Interviewer: What is the target, and where does the binder sit on it?

Designer: It is an SCP2 domain-containing protein from Alphaproteobacteria, possibly one domain of the full protein. The site is largely helical, with some strand and loop, and mixes hydrophobic side chains with arginines. All structures and binding outcomes here are computed, not measured.

Interviewer: The target sequence is: MAGGKADMRRGTPALEAEDEIEAILKAALTGDVSLGAVLKFVHPGAGVVVIDGRRQPNEVHRRDMPADCTVHIEPMLNLAIFQRHIDQNTAFRQGRIRIVGDVAVVARLRPIMLRQSNATGDGFRA

The starting design, an 82-residue minibinder, is: MKEAGAFILYFSDKIKAYVVFFDENGNVYIYAYPLKKMPKTDEEYDKAYIKGFKEGLKWIKKKGFKVIGVDDNPILEQIIKQ

Modelled complex:
């Protein structure tokens, strides 16, 4: 318990989820297709993850800034959606996701991530 | 001629159903279907999604696309097979 898996000593589950989300996005968004705008995830209990897609390649960082689209979502839920453990439309129907701004920005995210995996439609369903 | 996949993203703040189509090159085409009111039940959500999807299909087909699949949604998959 007190060893390298003492979760209470490293950070909250929210902070750990946000770290993993940032890592997933950094790995997935280094390709040749720009998001074309700024997308921000706001994670209560942690912070923000920003995808600055105004340039090629997309830049992923944790510095807060104005965004064209802002998604308010609990970090552990957001991670579960990226890991495909929870369907995003189900979470949306439950009122667990709030999207503010230009929805087209967040709608482009999944197709871009699918393209980067070179696995159109296989393990990553939109 | 051109092939597209599809999924739906719903927005509570704008009272719209968004139908998203994407091609194999990563291009995205979004059809926004306005709702008269926010759905509150699963049935109302399903009706809104189905209606918005059918309108989006008409729209994307006029752009020259054939929709070949819908992300993990058996009901909408049946619609594209008709």
């Amino acid at each position: 318990m007190a060893g390298g898996k003492a979760d209470m000593r490293r950070g909250t589950p929210a902070l750990e989820a946000e770290d993993e989300i940032e890592a997933i996005l950094k790995a997935a968004l280094t390709g040749d297709v720009s998001l074309g705008a700024v997308l921000k995830f706001v994670h209560p209990g942690a912070g923000v993850v920003v995808i600055d897609g105004r340039r090629q390649p997309n830049e992923v960082h944790r510095r807060d800034m104005p965004a064209d689209c802002t998604v308010h979502i609990e970090p552990m839920l957001n991670l579960a959606i990226f890991q495909r453990h929870i369907d995003q439309n189900t979470a949306f129907r439950q009122g667990r996701i709030r999207i503010v701004g230009d929805v087209a920005v967040v709608a482009r995210l999944r197709p871009i991530m699918l393209r980067q995996s070179n696995a159109t439609g296989d393990g990553f369903r939109a | 001629m051109k092939e597209a996949g599809a999924f739906i993203l719903y927005f509570s703040d704008k009272i719209k159903a968004y139908v998203v189509f994407f091609d194999e090159n990563g291009n995205v085409y979004i059809y926004a279907y306005p709702l008269k009111k926010m759905p509150k039940t699963d049935e109302e959500y399903d009706k809104a999604y189905i209606k918005g999807f059918k309108e989006g299909l008409k729209w994307i087909k006029k752009k020259g696309f054939k929709v070949i699949g819908v992300d993990d949604n058996p009901i909408l998959e049946q619609i594209i097979k008709q």

Each variant is made from the best design so far and compared with it. Is F7I, in the binder's first strand, likely to harm binding?

Designer: No, it is predicted to be neutral. Isoleucine lies against target R110 and P111 as phenylalanine does, though the binder shifts and trades some neighbouring contacts. F7 stays.

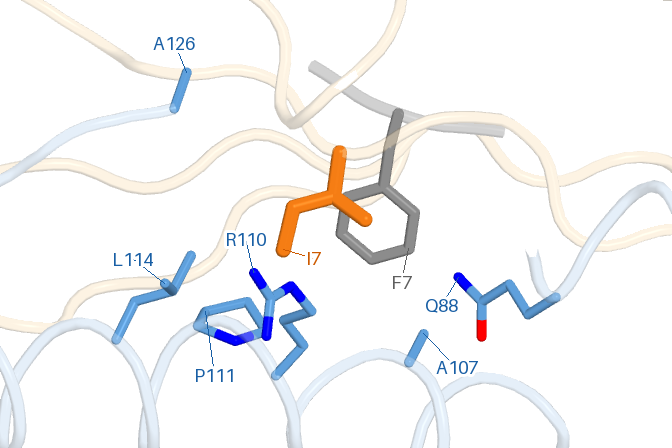
F7I near target R110 and P111, with the old side chain gray, the new one orange and target residues blue. The close-ups each come from a single predicted structure, whose polar contacts are dashed; the text goes by what most predictions agree on, which may be fewer bonds.

Interviewer: Is the loop variant D71L better, worse or the same for binding?

Designer: Far better, by prediction. Aspartate only grazes target R110, whereas leucine rests against R110 and A126, and binder D72 gains a salt bridge to R110. Leucine may suit the arginine's hydrocarbon stem while its neighbour pairs with the charge. D71L is carried forward.

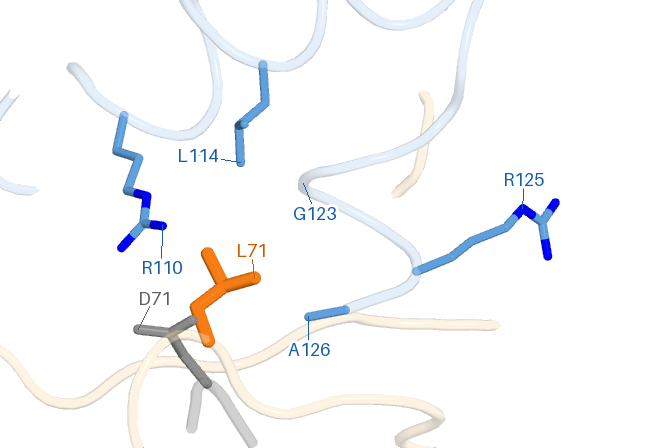
D71L beside target R110, L114 and A126.

Interviewer: Is L71S a neutral change?

Designer: No, it is predicted to be detrimental. Serine hydrogen-bonds to target R110 but gives up leucine's packing against R110 and A126, which suggests that nonpolar contact is worth more here.

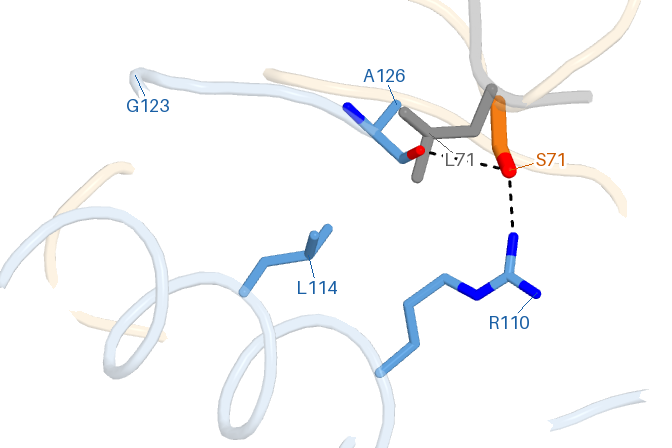
L71S with target R110, L114 and A126.

Interviewer: Does N73G gain or lose affinity?

Designer: Neither; predicted affinity is about unchanged. This binder loop position makes no lasting target contact as asparagine or glycine, and N73 stays.

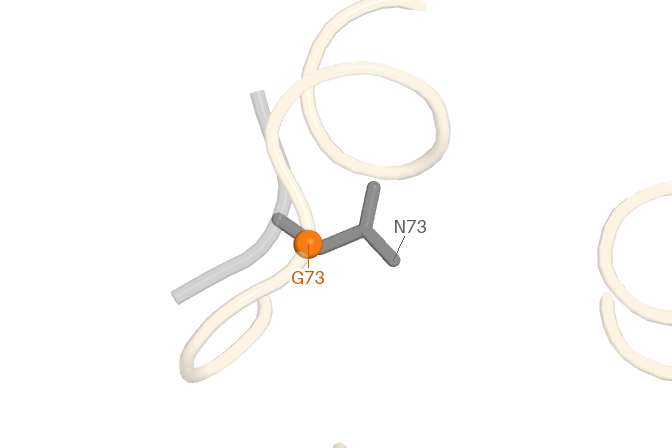
N73G, with no target residue close enough to draw.

Interviewer: Is E24L, in another loop, likely to be harmful?

Designer: No, it is expected to be neutral. Glutamate and leucine both just brush target R115, so there seems to be little charge pairing to lose. E24 stays.

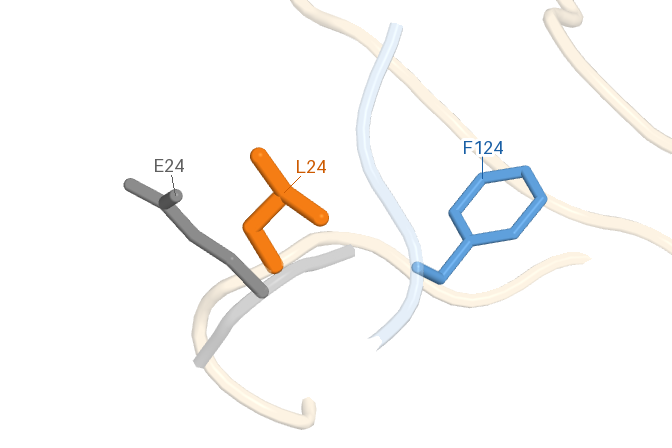
E24L near target F124.

Interviewer: How does L71P compare with the best design so far?

Designer: Its predicted binding is far worse. Proline touches target L114 instead of R110 and A126, and binder L9 comes away from target A107. Its ring restricts the backbone and may reshape the loop.

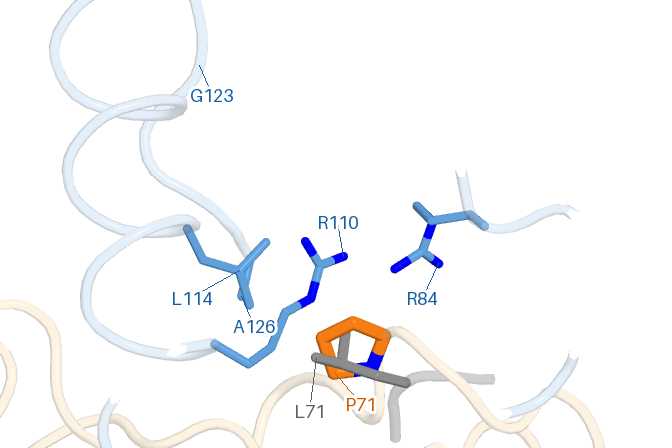
L71P among target R110, L114 and A126.

Interviewer: Is I8N, in the first strand, neutral for binding?

Designer: No, it is modelled as detrimental. The backbone hydrogen bond to target N89 goes, leaving only glancing contact with Q88 and N89. Binder L71 also moves from target A126 to L114.

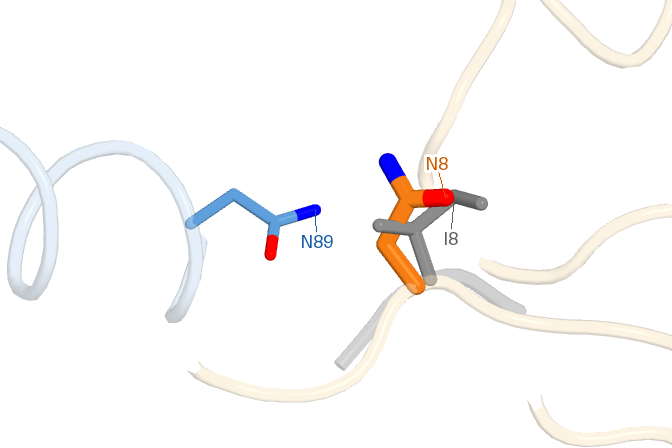
I8N beside target N89.

Interviewer: Tell me whether I8V gains or loses affinity.

Designer: Neither, as computed. Valine also loses the bond to target N89, so that loss alone cannot explain asparagine's result. Perhaps the position needs a hydrophobic, beta-branched residue, the kind that favors a strand. I8 stays.

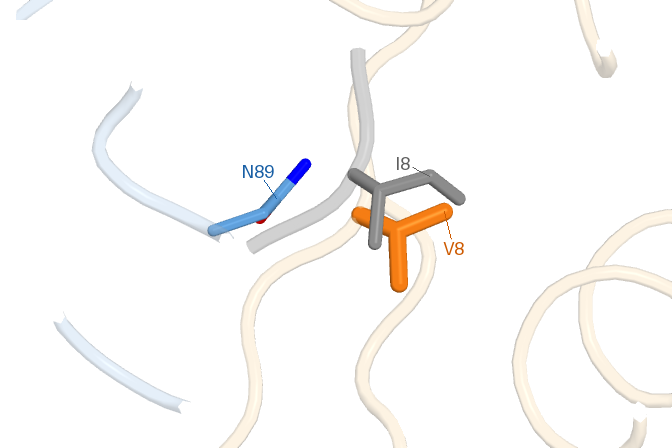
I8V beside target N89.

Interviewer: Is G26A, in the third strand, likely to hurt binding?

Designer: No, the prediction is a large benefit. Glycine hardly reaches target P111 and R115, while alanine nestles against P111 and I112 and makes a backbone hydrogen bond to target R108. The added methyl probably fills a small hydrophobic space and may steady the backbone. Although binder I8 loses its bond to target N89, G26A is carried forward.

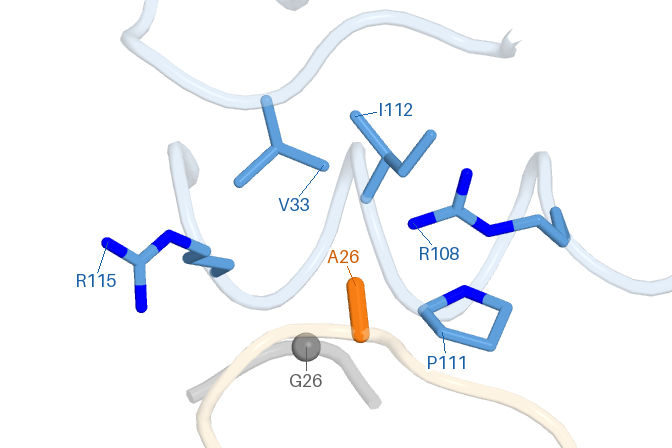
G26A among target R108, P111 and I112.

Interviewer: Is Y45F, in the first helix, better, worse or the same?

Designer: About the same in predicted binding. Either ring lies against target R93, so the hydroxyl appears dispensable. Y45 stays.

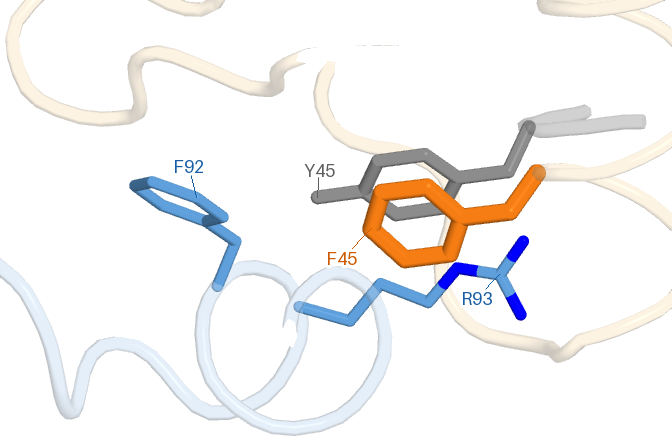
Y45F next to target F92 and R93.

Interviewer: Is L71D, which restores the starting residue, a neutral substitution?

Designer: No, it is predicted to weaken binding. Leucine at this stage contacts target R110 and L114. Aspartate forms salt bridges with target R84 and R110, but binder D72 loses its own bridge to R110. The adjacent acids may compete, with leucine's packing lost as well.

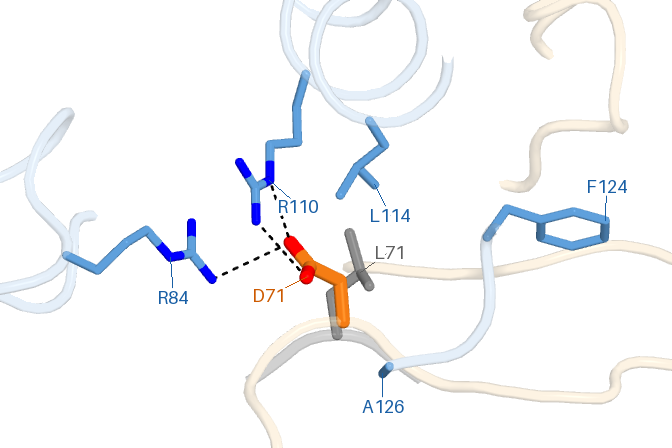
L71D with target R84, R110 and L114.

Interviewer: Does the loop variant S12Q gain or lose affinity?

Designer: Neither, by prediction. Serine skims target F92, G95 and I97, while glutamine leans on F92 and hydrogen-bonds to its backbone. The contacts don't explain why this brings no gain. S12 stays.

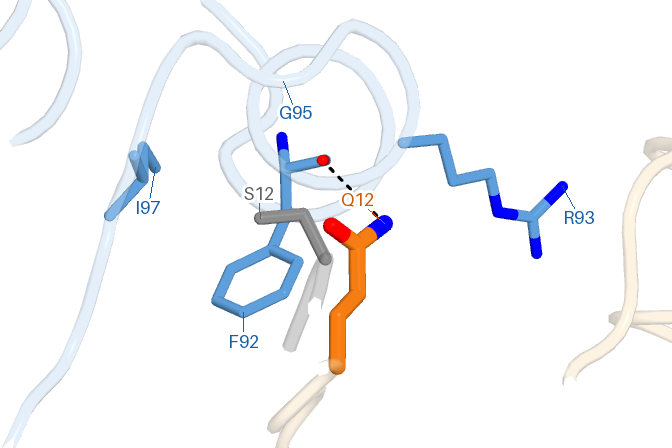
S12Q near target F92, G95 and I97.

Interviewer: Is I68V likely to be harmful?

Designer: No, it is computed to be neutral. Valine touches target F124 from a loop where isoleucine has no consistent partner, but that apparently adds little. I68 stays.

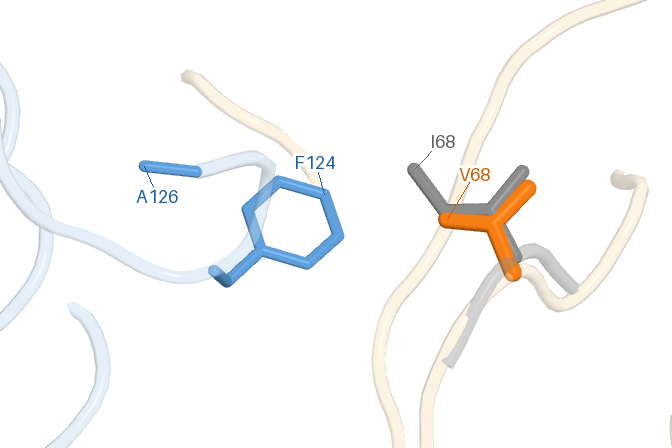
I68V near target F124 and A126.

Interviewer: Is D72Y better than the best design so far, worse or the same?

Designer: Worse for predicted binding. Salt bridges to target R84 and R110 give way to a hydrogen bond with R110, and binder L71 loses its hold on that arginine. An uncharged ring seems a poor replacement for the acid.

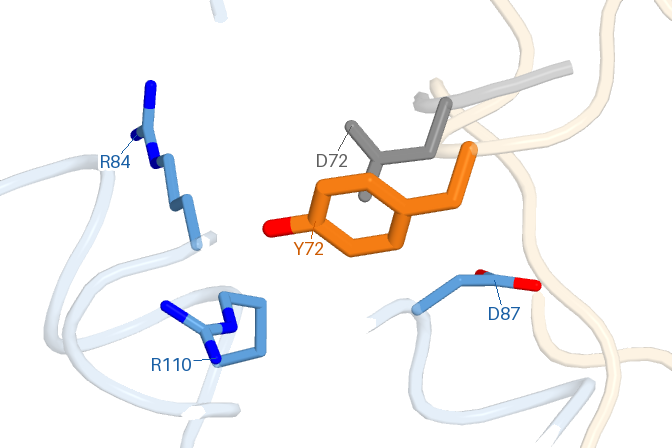
D72Y with target R84, D87 and R110.

Interviewer: Is D72P neutral as far as binding goes?

Designer: No, it is expected to be detrimental. Proline loses the same salt bridges and scarcely meets target R110. New contacts from binder I8 and Y49 to target N89 apparently don't compensate.

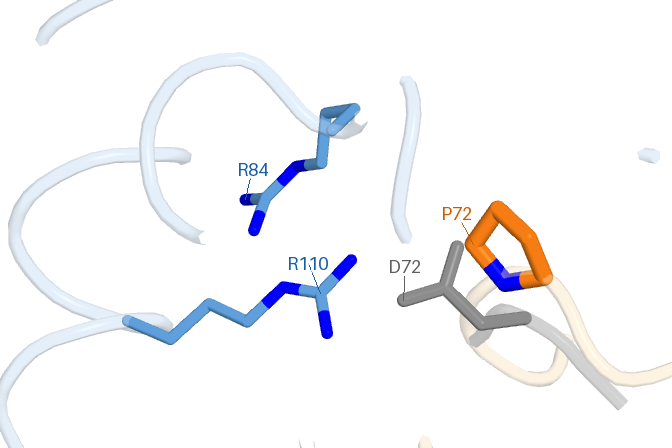
D72P near target R84 and R110.

Interviewer: And does D72E gain or lose affinity?

Designer: Neither; modelled affinity holds. Glutamate keeps the bridges to target R84 and R110, although it sits near the negative charge of target D87. Together, these variants suggest that charge matters more here than length. D72 stays.

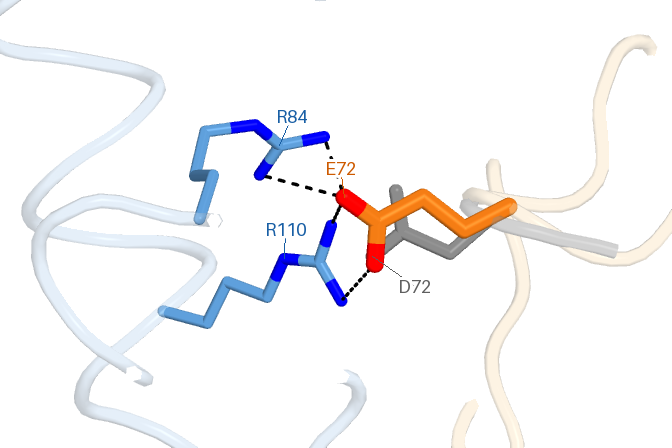
D72E near target R84 and R110.

Interviewer: Is F7V likely to harm binding?

Designer: Yes, the predicted harm is large. Phenylalanine rests on target P111, whereas valine loses that contact and only grazes target Q88. Isoleucine's tolerance in the starting design suggests that reach matters more than aromaticity, and valine may be too short.

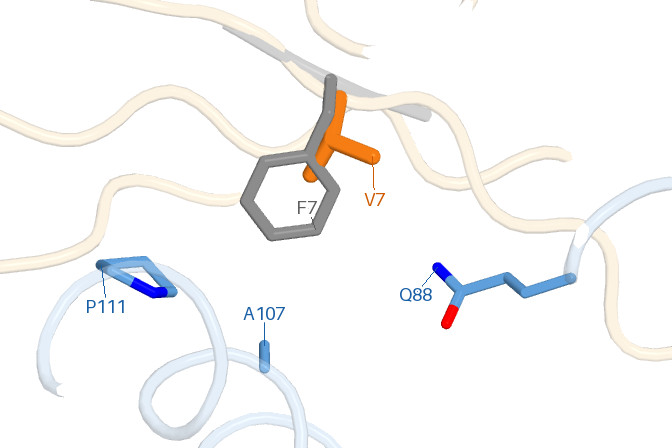
F7V with target Q88, A107 and P111.

Interviewer: Is L71V better, worse or the same?

Designer: Worse, as predicted. Valine keeps leucine's contact with target R110 but not with L114. Being hydrophobic seems insufficient without leucine's length or shape.

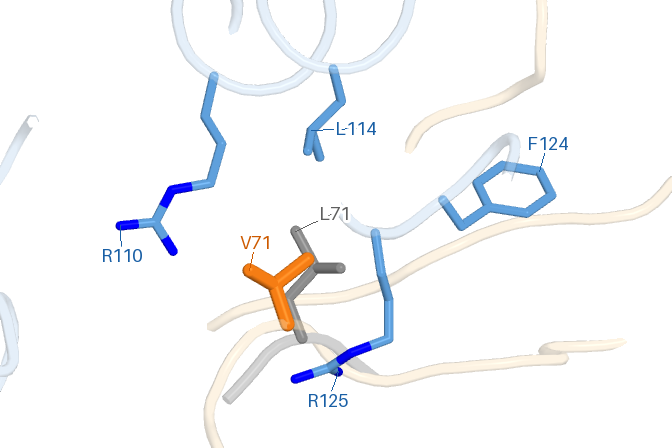
L71V beside target R110 and L114.

Interviewer: Is Y49D, in the first helix, a neutral change?

Designer: No, it is predicted to be beneficial. Tyrosine has no stable target contact in the best design so far, while aspartate forms a salt bridge with target R93, a plausible source of the gain. Binder I8 also regains its bond to target N89, and binder F11 picks up target C69 and V100. Y49D is carried forward.

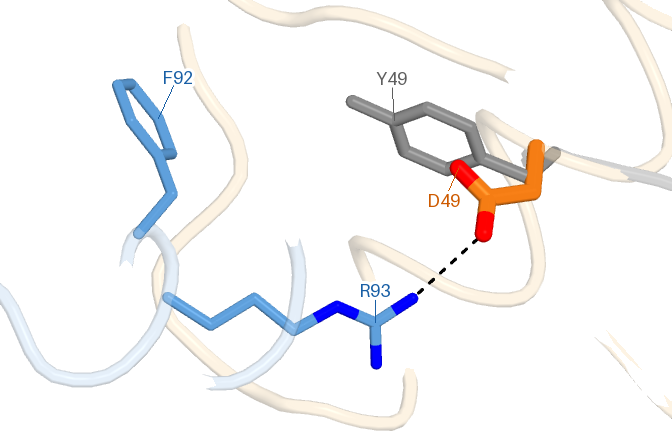
Y49D next to target F92 and R93.

Interviewer: Which design comes out best overall?

Designer: The one carrying G26A, Y49D and D71L. It is predicted to bind far better than the start, with a confidently modelled interface. Its sequence is: MKEAGAFILYFSDKIKAYVVFFDENANVYIYAYPLKKMPKTDEEYDKADIKGFKEGLKWIKKKGFKVIGVLDNPILEQIIKQ

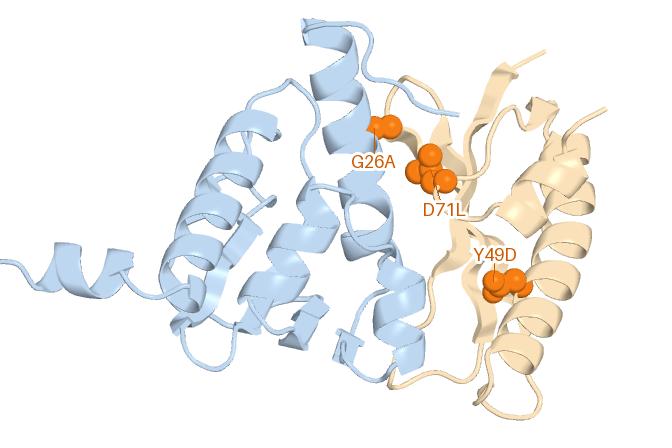
The final complex, with the target pale blue, the binder pale orange and the side chains changed by G26A, Y49D and D71L as orange spheres.

Interviewer: So what does this target want from a binder?

Designer: The predictions favor a hydrophobic sheet face, with binder F7, L9, V20, F22, V28 and I30 covering the target helix around A107 and P111, and binder F11 against the stretch from target I99 to V103. Among the residues tried, they favor a large hydrophobe at binder position 7, isoleucine or valine at 8, alanine over glycine at 26, and leucine at 71.

Around that core, they favor acids facing arginines: aspartate or glutamate at binder 72 for target R84 and R110, and aspartate at binder 49, alongside D42 and D46, for target R93. A nearby arginine does not always call for an acid, as binder position 71 shows. The choices predicted to cost binding are valine at 7, asparagine at 8, tyrosine or proline at 72, and serine, aspartate, valine or proline at 71.